# Designing a minibinder against a DNA-binding helix-turn-helix protein

The target is a DNA-binding helix-turn-helix protein: MKLSDNIRYFRKLRNLSQDEIAKRLGYKSFTTIQKWETGMAEPPVGKLYELADILHVSIMDLLKDNLDAEEALTVSTNFYHYVPASVSAGALTTIDAINFMPTISIPDFMMGRYAGNKNILLMAVNGESMNNVIQNGSVIAILTNIELLDIHDGDIVVIKNGGDYTVKRFYNDKQHQEFVFKPDSSDMAFRDIIFSYENTDDLYLIGKVVMYNVTL

The starting binder is: MTREEFLKLVEELKKNFDSVDLKEGPDELEALFYKDDGKPKLELIFDKKKNTLDIRIKDGKEVLLQFVFFED

In silico complex, binder last:
């Protein structure tokens, strides 16, 4: 069955309406779900992960027509915490807060060398500051529980500065004793965020971005 | 990622497929995985300059899902 057919099949199996799924995914109208189930539109990858969770299936169950059904059932999976749209915010300031986030199952081959890594956090990018590399709405995998001095120049990181998180390129400017977080964006209005080594009180490192989806 | 690491990943993944085509170019390594219907199902592309691994879930020529990993 195609992705569209699988969405409809599992929704009906769970006795859920299109409107209920739309509401849980943050859409105002059932027509978004209807377009997915008829093949007139494809779910964004971030919504596909959320949909799999709502339907109590793996993403492989939704895609099984692209792989042999028997082989899909034998593919190794692991669970990863993700930040849902409904509860994302400043709650990511502690390791305990991350452990309270819901989980989603993902086949190991889709996570590559990070398969089974307990420090992976998934979230959607909300912003344009890295749009030359990672488009707004993309799902990223963040390797958490690391320190700034373990990150190499040019790595993409997620930090919290004040109330919101942001995605930037990291640079350790040892000459000026500063941590520099640079946008990589077509929007020239984005500015560097700079912390001196002596004044990092408002800087909170979520982690290093190790994977992103490509929006098609 | 090294060539040996890429080939090891391909060997592990091909257990779930009927065949795999490998391509080695100056700037990239590519593996394309098939099932018995002759349609590509999975594609791996390692970009040697960017040090990225691009993973594509496919239905023939159509890409259904795509992920990019930043390798160390």
């Amino acid at each position: 069955m195609k992705l569209s057919d699988n969405i409809r099949y599992f929704r009906k199996l769970r006795n859920l309406s299109q409107d209920e799924i739309a509401k849980r995914l943050g859409y105002k109208s059932f027509t978004t779900i209807q377009k997915w189930e008829t093949g007139m539109a494809e779910p964004p990858v971030g919504k596909l992960y959320e949909l799999a969770d709502i339907l109590h299936v793996s993403i492989m169950d939704l895609l099984k027509d692209n792989l042999d059904a028997e082989e899909a059932l034998t593919v190794s999976t692991n669970f990863y915490h993700y930040v849902p749209a409904s509860v994302s915010a400043g709650a990511l300031t502690t390791i305990d807060a991350i452990n309270f986030m819901p989980t989603i199952s993902i086949p190991d081959f889709m996570m590559g060398r990070y398969a089974g890594n307990k420090n992976i956090l998934l979230m959607a990018v909300n912003g344009e500051s890295m749009n030359n590399v990672i488009q707004n709405g993309s799902v990223i995998a963040i390797l958490t529980n690391i320190e700034l001095l373990d990150i190499h120049d040019g790595d993409i990181v997620v930090i919290k500065n004040g109330g919101d998180y942001t995605v930037k390129r990291f640079y350790n400017d040892k000459q000026h004793q500063e941590f520099v977080f640079k946008p990589d964006s077509s929007d020239m209005a984005f500015r560097d965020i700079i912390f001196s080594y002596e004044n990092t009180d408002d800087l909170y490192l979520i982690g290093k971005v190790v994977m992103y989806n490509v929006t098609l | 990622m090294t060539r040996e690491e890429f080939l090891k990943l391909v060997e592990e993944l091909k257990k779930n497929f009927d065949s795999v085509d490998l391509k080695e170019g100056p700037d990239e390594l590519e593996a394309l995985f098939y099932k018995d219907d002759g349609k590509p199902k999975l594609e791996l592309i390692f970009d040697k300059k960017k040090n990225t691994l691009d993973i594509r879930i496919k239905d023939g020529k159509e890409v259904l899902l795509q992920f990019v990993f930043f390798e160390d």

Every effect described here rests on a computed assessment of the interface, so structures and outcomes alike are predictions, not measurements.

## The binder's fifth strand and its neighbours

When K35G/F67L/F70P/E71Q is introduced into the starting binder, our first baseline, predicted binding declines sharply. The mutant cannot be placed reliably on the target. In the baseline, binder K35 and E71 form salt bridges with target E71 and R113, and binder F67 and F70 lie against hydrophobic residues. Proline is a plausible culprit, since it lacks the amide hydrogen used in strand pairing, and F70 pairs with target V210.

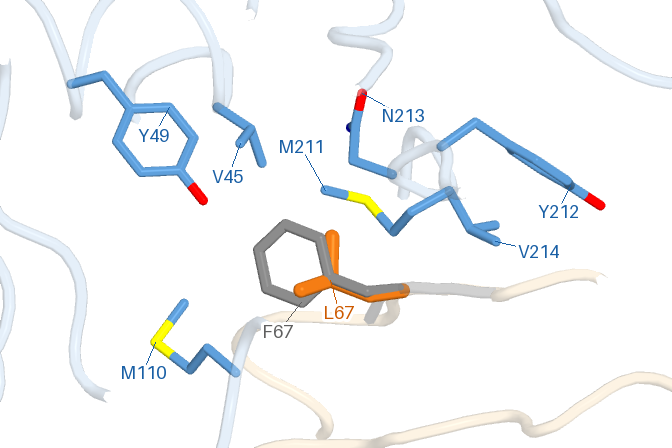
F67L near target Y49, M110 and M211, with the mutant overlaid on the baseline pose, the old side chain gray, the new one orange and target residues blue. Only one of the repeated predictions is pictured each time, with dashes for its possible hydrogen bonds; the text follows the consensus of the predictions, so the two can differ.

The binder bearing I55Q/L65M is predicted to engage the target more tightly than the baseline does. On the binder's fourth strand, I55 only grazes target F109, whereas glutamine hydrogen-bonds to its backbone. The longer, flexible M65 keeps leucine's contact with target L63 and also reaches I59 and N213. Either replacement could account for the gain, and both are carried forward.

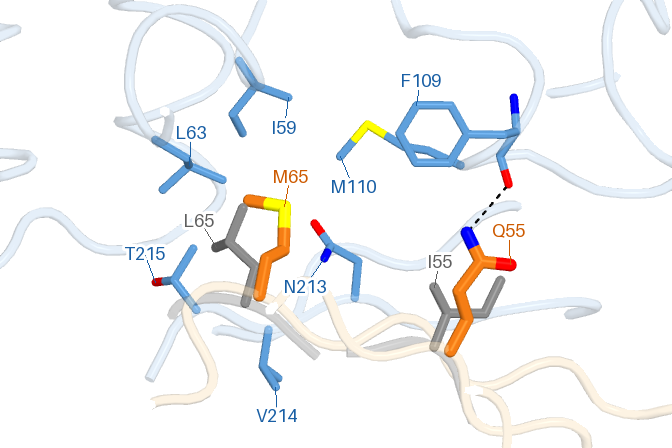
I55Q/L65M with target I59, L63, F109 and N213.

The E30S/F67L mutant's modelled affinity is higher than the baseline's. Binder position 30 has no lasting contact before or after. Leucine at 67 stays against target M110 and M211 while giving up N213, which suggests that these methionines need no aromatic partner. The contacts do not explain the improvement, but this becomes the baseline.

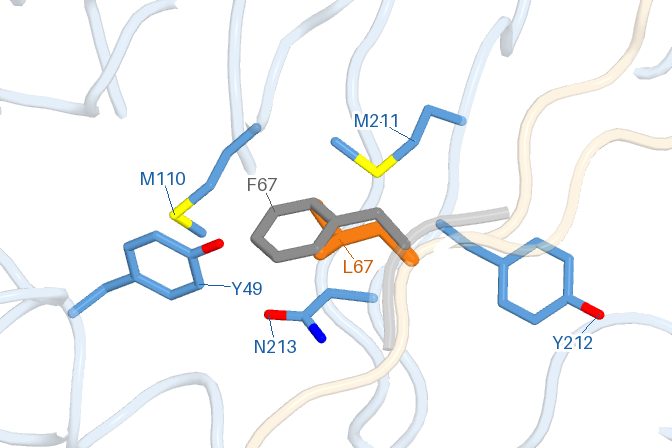
F67L beside target M110, M211 and N213.

One would expect V68Y/F69L to bind more weakly than the baseline. Binder residue 68 still pairs with target Y212, and 69 still meets target M111, Y114 and M211. Elsewhere, despite some new contacts, binder Q55 and Q66 lose their hydrogen bonds to target F109 and N213, so the cost may be indirect. Neither replacement is kept.

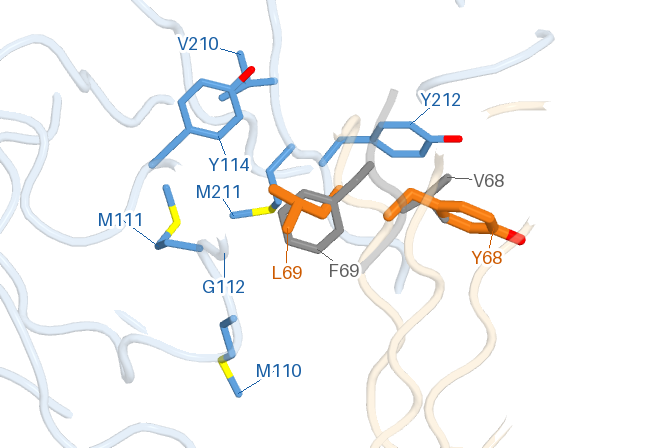
V68Y/F69L with target M111, Y114, M211 and Y212.

With D47N/F70L, the binder is predicted to hold the target less firmly. Binder position 47 stays out of contact. L70 retains the backbone bond to target V210 but no longer reaches V133 and I134, so it probably fills this hydrophobic pocket less well than phenylalanine. The baseline stands.

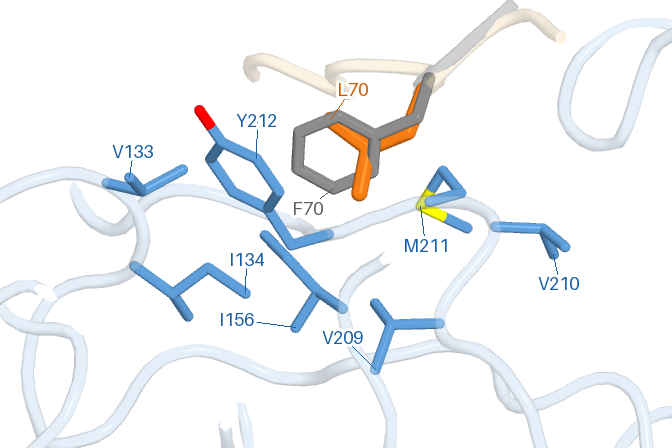
F70L among target V133, I134, I156 and V210.

When M1F/F69Y/E71S/D72G enters the baseline, computed binding drops steeply, and no dependable pose emerges. The mutant removes the binder's acidic partners for target R113 and K208, and adds a hydroxyl to the ring lying against target M111 and M211. Either seems a likelier cause than replacing binder M1, which has no regular partner. All are discarded.

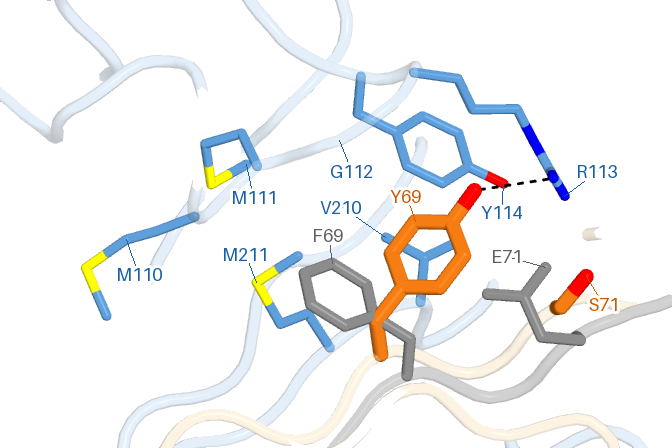
F69Y/E71S near target M111, R113 and M211.

The binder bearing I57V/Q66K is modelled as engaging far less tightly than the baseline, and is dropped. The shorter valine loses isoleucine's contacts with target M60, F109 and M110. Binder K66 keeps the backbone pairing with target V214, but loses the bond to N213 and leans on L216. The binder also shifts position, making the effects hard to separate.

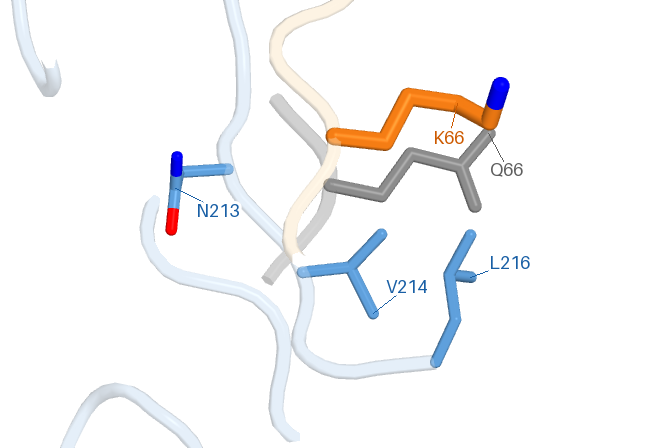
Q66K alongside target N213, V214 and L216.

For L64V/L67E, predicted affinity is much lower than the baseline's, and there is no trustworthy pose to inspect. In the baseline, binder L64 only skims the target, while L67 rests against target M110 and M211. Burying a carboxylate between those methionines is probably costly. The baseline is unchanged.

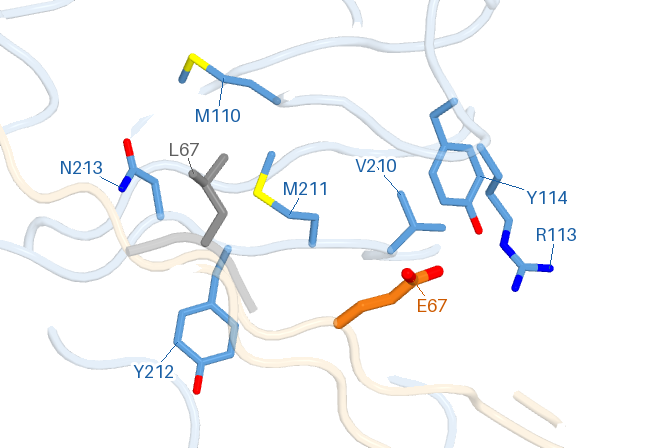
L67E near target M110 and M211, with the mutant overlaid on the baseline pose.

E11S/Q55I/M65A/L67F would be expected to bind far more weakly than the baseline. Binder position 11 makes no persistent contact, and F67 regains target N213. However, I55 cannot supply glutamine's hydrogen bond to target F109, and alanine is too short to reach target I59 and L63. Those losses plausibly contribute, and the mutant is set aside.

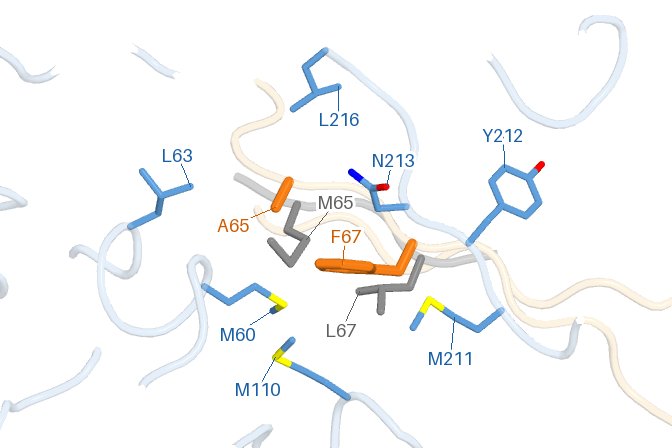
M65A/L67F with target L63, M110, M211 and N213.

With G25S/R56I/Q66H/F70P, the binder's modelled hold is much weaker, so the baseline stays. Binder positions 25 and 56 have no stable target partners. H66 still pairs with target V214, though the bond to N213 goes. P70 loses the backbone bond to target V210 along with the packing against V133, I134, I156 and V209, making proline the leading suspect again.

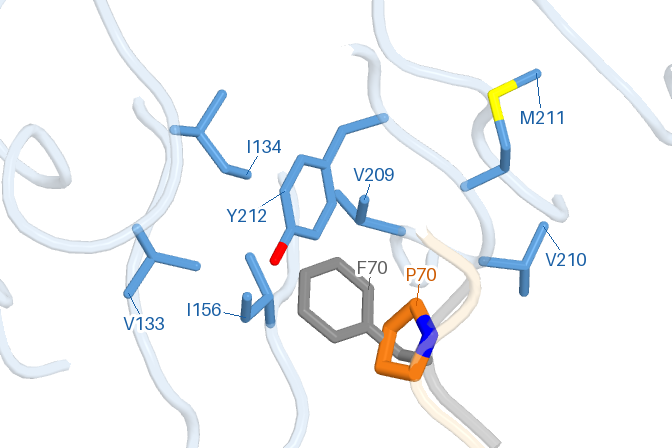
F70P among target V133, I156, V209 and V210.

## The binder's first helix and the pocket around position 70

When L13F/N16H/D59N/Q66H is introduced, predicted binding improves. Binder D59 sits close to target D65, and asparagine turns that like-charge encounter into a hydrogen bond. F13 offers an aromatic ring to target F109, H16 brushes target L73, and H66 keeps its pairing with target V214. No replacement is isolated, although histidine at 66 is evidently tolerated. This mutant becomes the baseline.

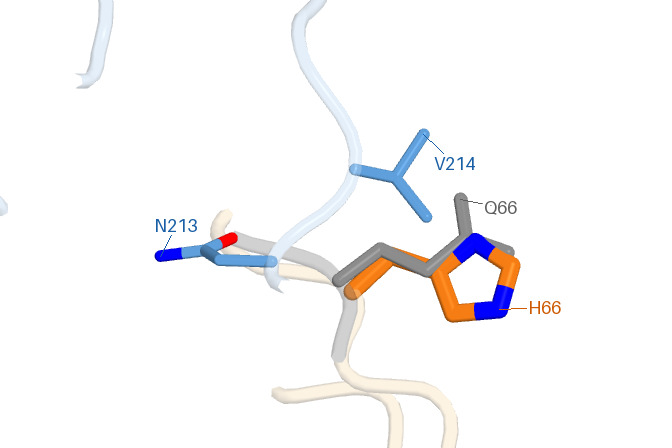
Q66H beside target N213 and V214.

The binder bearing H16Y/Q55M is predicted to engage far less tightly than this baseline. Y16 finds target A69, but M55 loses both the hydrogen bond and most of the packing with target F109. Methionine has glutamine's reach without its amide, which suggests that the polar group matters here. Neither is kept.

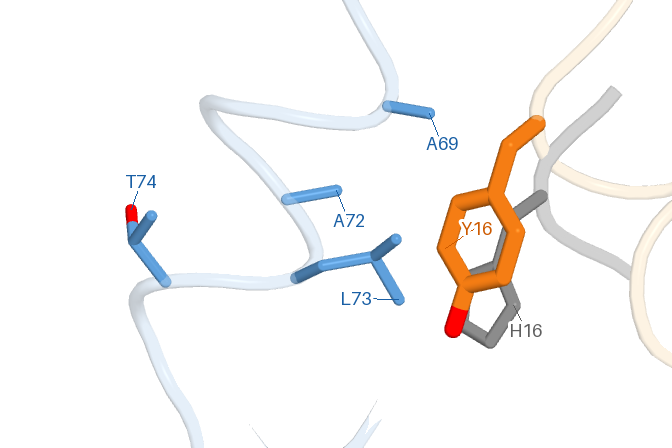
H16Y near target A69 and L73.

The computed affinity of K35G/F70L is much lower than the baseline's. Binder L70 loses target V133 and I156, while G35 makes a glancing contact with target D65. The binder settles differently, gaining contacts elsewhere but separating its M65 from target L63. An underfilled pocket may combine with a more flexible loop, and the mutant is dropped.

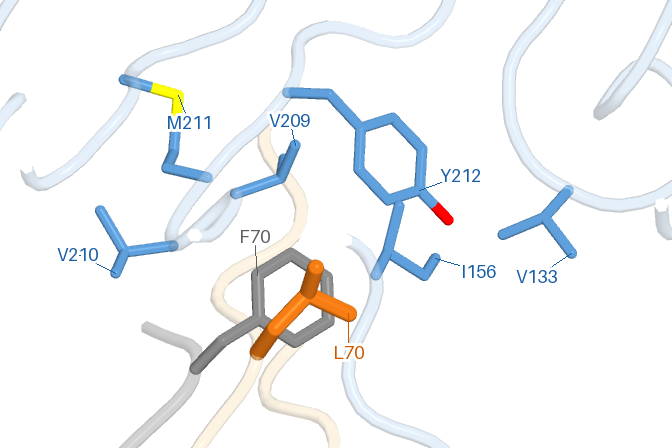
F70L with target V133, I156, V210 and Y212.

One would expect F13N/F70Y to bind far more weakly than the baseline. The small, polar N13 no longer meets target F109. Binder Y70 keeps the backbone bond but loses target V133, I156 and V209, perhaps because its hydroxyl is unwelcome in that nonpolar pocket. Either loss could matter, and the baseline stands.

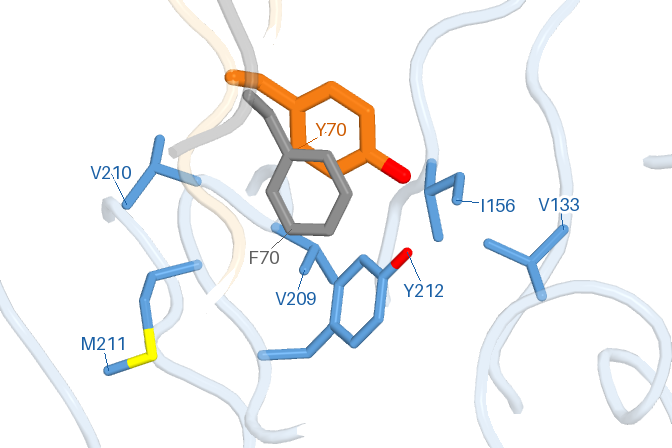
F70Y among target V133, I156 and V209.

With F13V/F17Y, the binder is predicted to hold on much less firmly. Valine falls short of target F109, and binder residue 17, in a loop, leaves target L73 for a faint contact with F109. This fits a need for a large hydrophobic residue at 13, though the tyrosine may share the blame. Both are discarded.

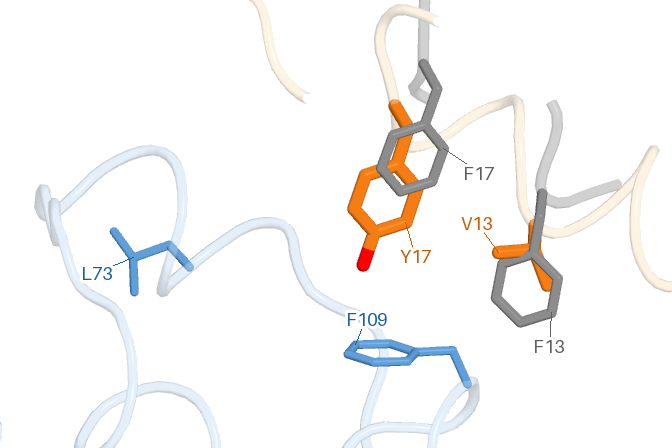
F13V/F17Y with target L73 and F109.

## The rim of the interface

When K35R/L64V is introduced, modelled binding falls sharply, so neither is retained. Binder R35 gains a salt bridge with target E71, and V64 sits against target L63, which leucine only skims. These contacts look favorable and do not explain the result.

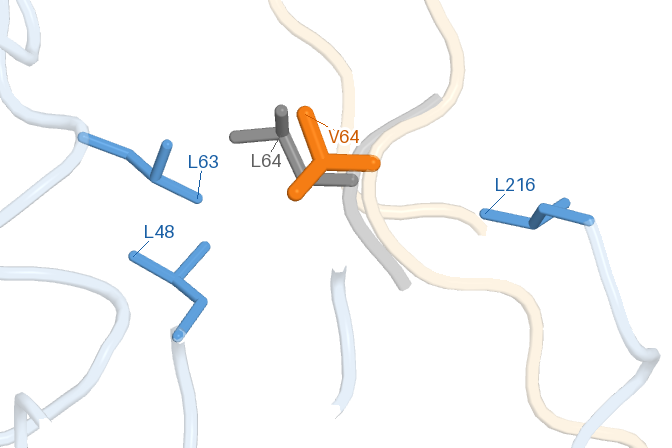
L64V near target L48, L63 and L216, with the baseline binder overlaid on the mutant's pose.

The binder bearing E5D/K41F is predicted to engage about as tightly as the baseline does. D5 loses a marginal contact with target R113, while F41 lies against target M60, E70 and L73, where lysine only brushed target L67. The added packing brings no clear net benefit in this pair, so the baseline stays.

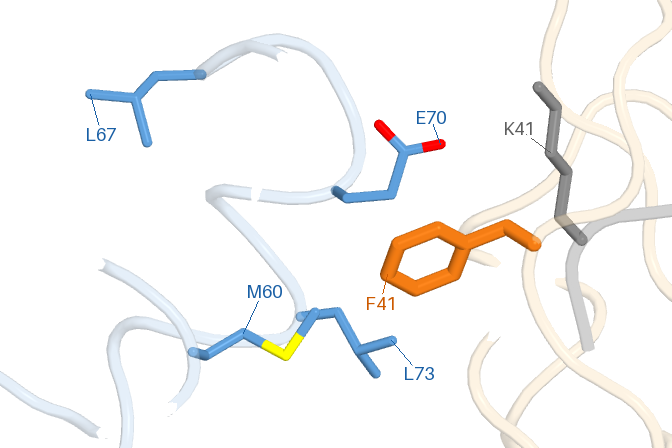
K41F with target M60, L67, E70 and L73.

## What this target wants from a binder

The best design carries L13F/N16H/E30S/I55Q/D59N/L65M/Q66H/F67L and is predicted to bind far better than the start, with a confidently modelled interface: MTREEFLKLVEEFKKHFDSVDLKEGPDELSALFYKDDGKPKLELIFDKKKNTLDQRIKNGKEVLMHLVFFED

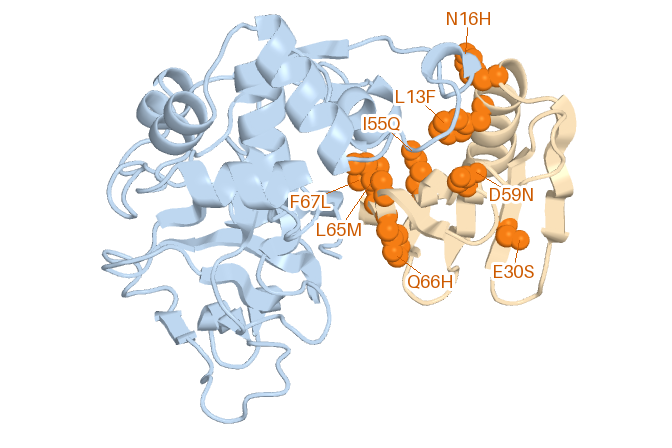
The final complex, with the target pale blue, the binder pale orange and side chains that differ from the start as orange spheres.

The predictions favor a binder strand whose backbone at 66, 68 and 70 pairs with target V214, Y212 and V210. Along it, they favor methionine at 65 against target I59 and L63, leucine at 67 and phenylalanine at 69 against the target's methionines, and phenylalanine at 70 in the pocket lined by target V133, I156 and V209.

Around target F109, the preferred binder residues are phenylalanine at 13, isoleucine at 57 and a hydrogen-bonding glutamine at 55, with F17 covering target L73. Neutral asparagine at 59 suits target D65, and acids at 71 and 72 complement target R113 and K208.

The predictions disfavor proline, leucine or tyrosine at binder position 70, a negative charge at 67, smaller side chains at 13, 57 or 65, and loss of the amide at 55. Valine at 64 also appears only in poor mutants. Every mutant combines replacements, so these preferences remain inferences, and extra contacts at the rim do not by themselves signal better predicted binding.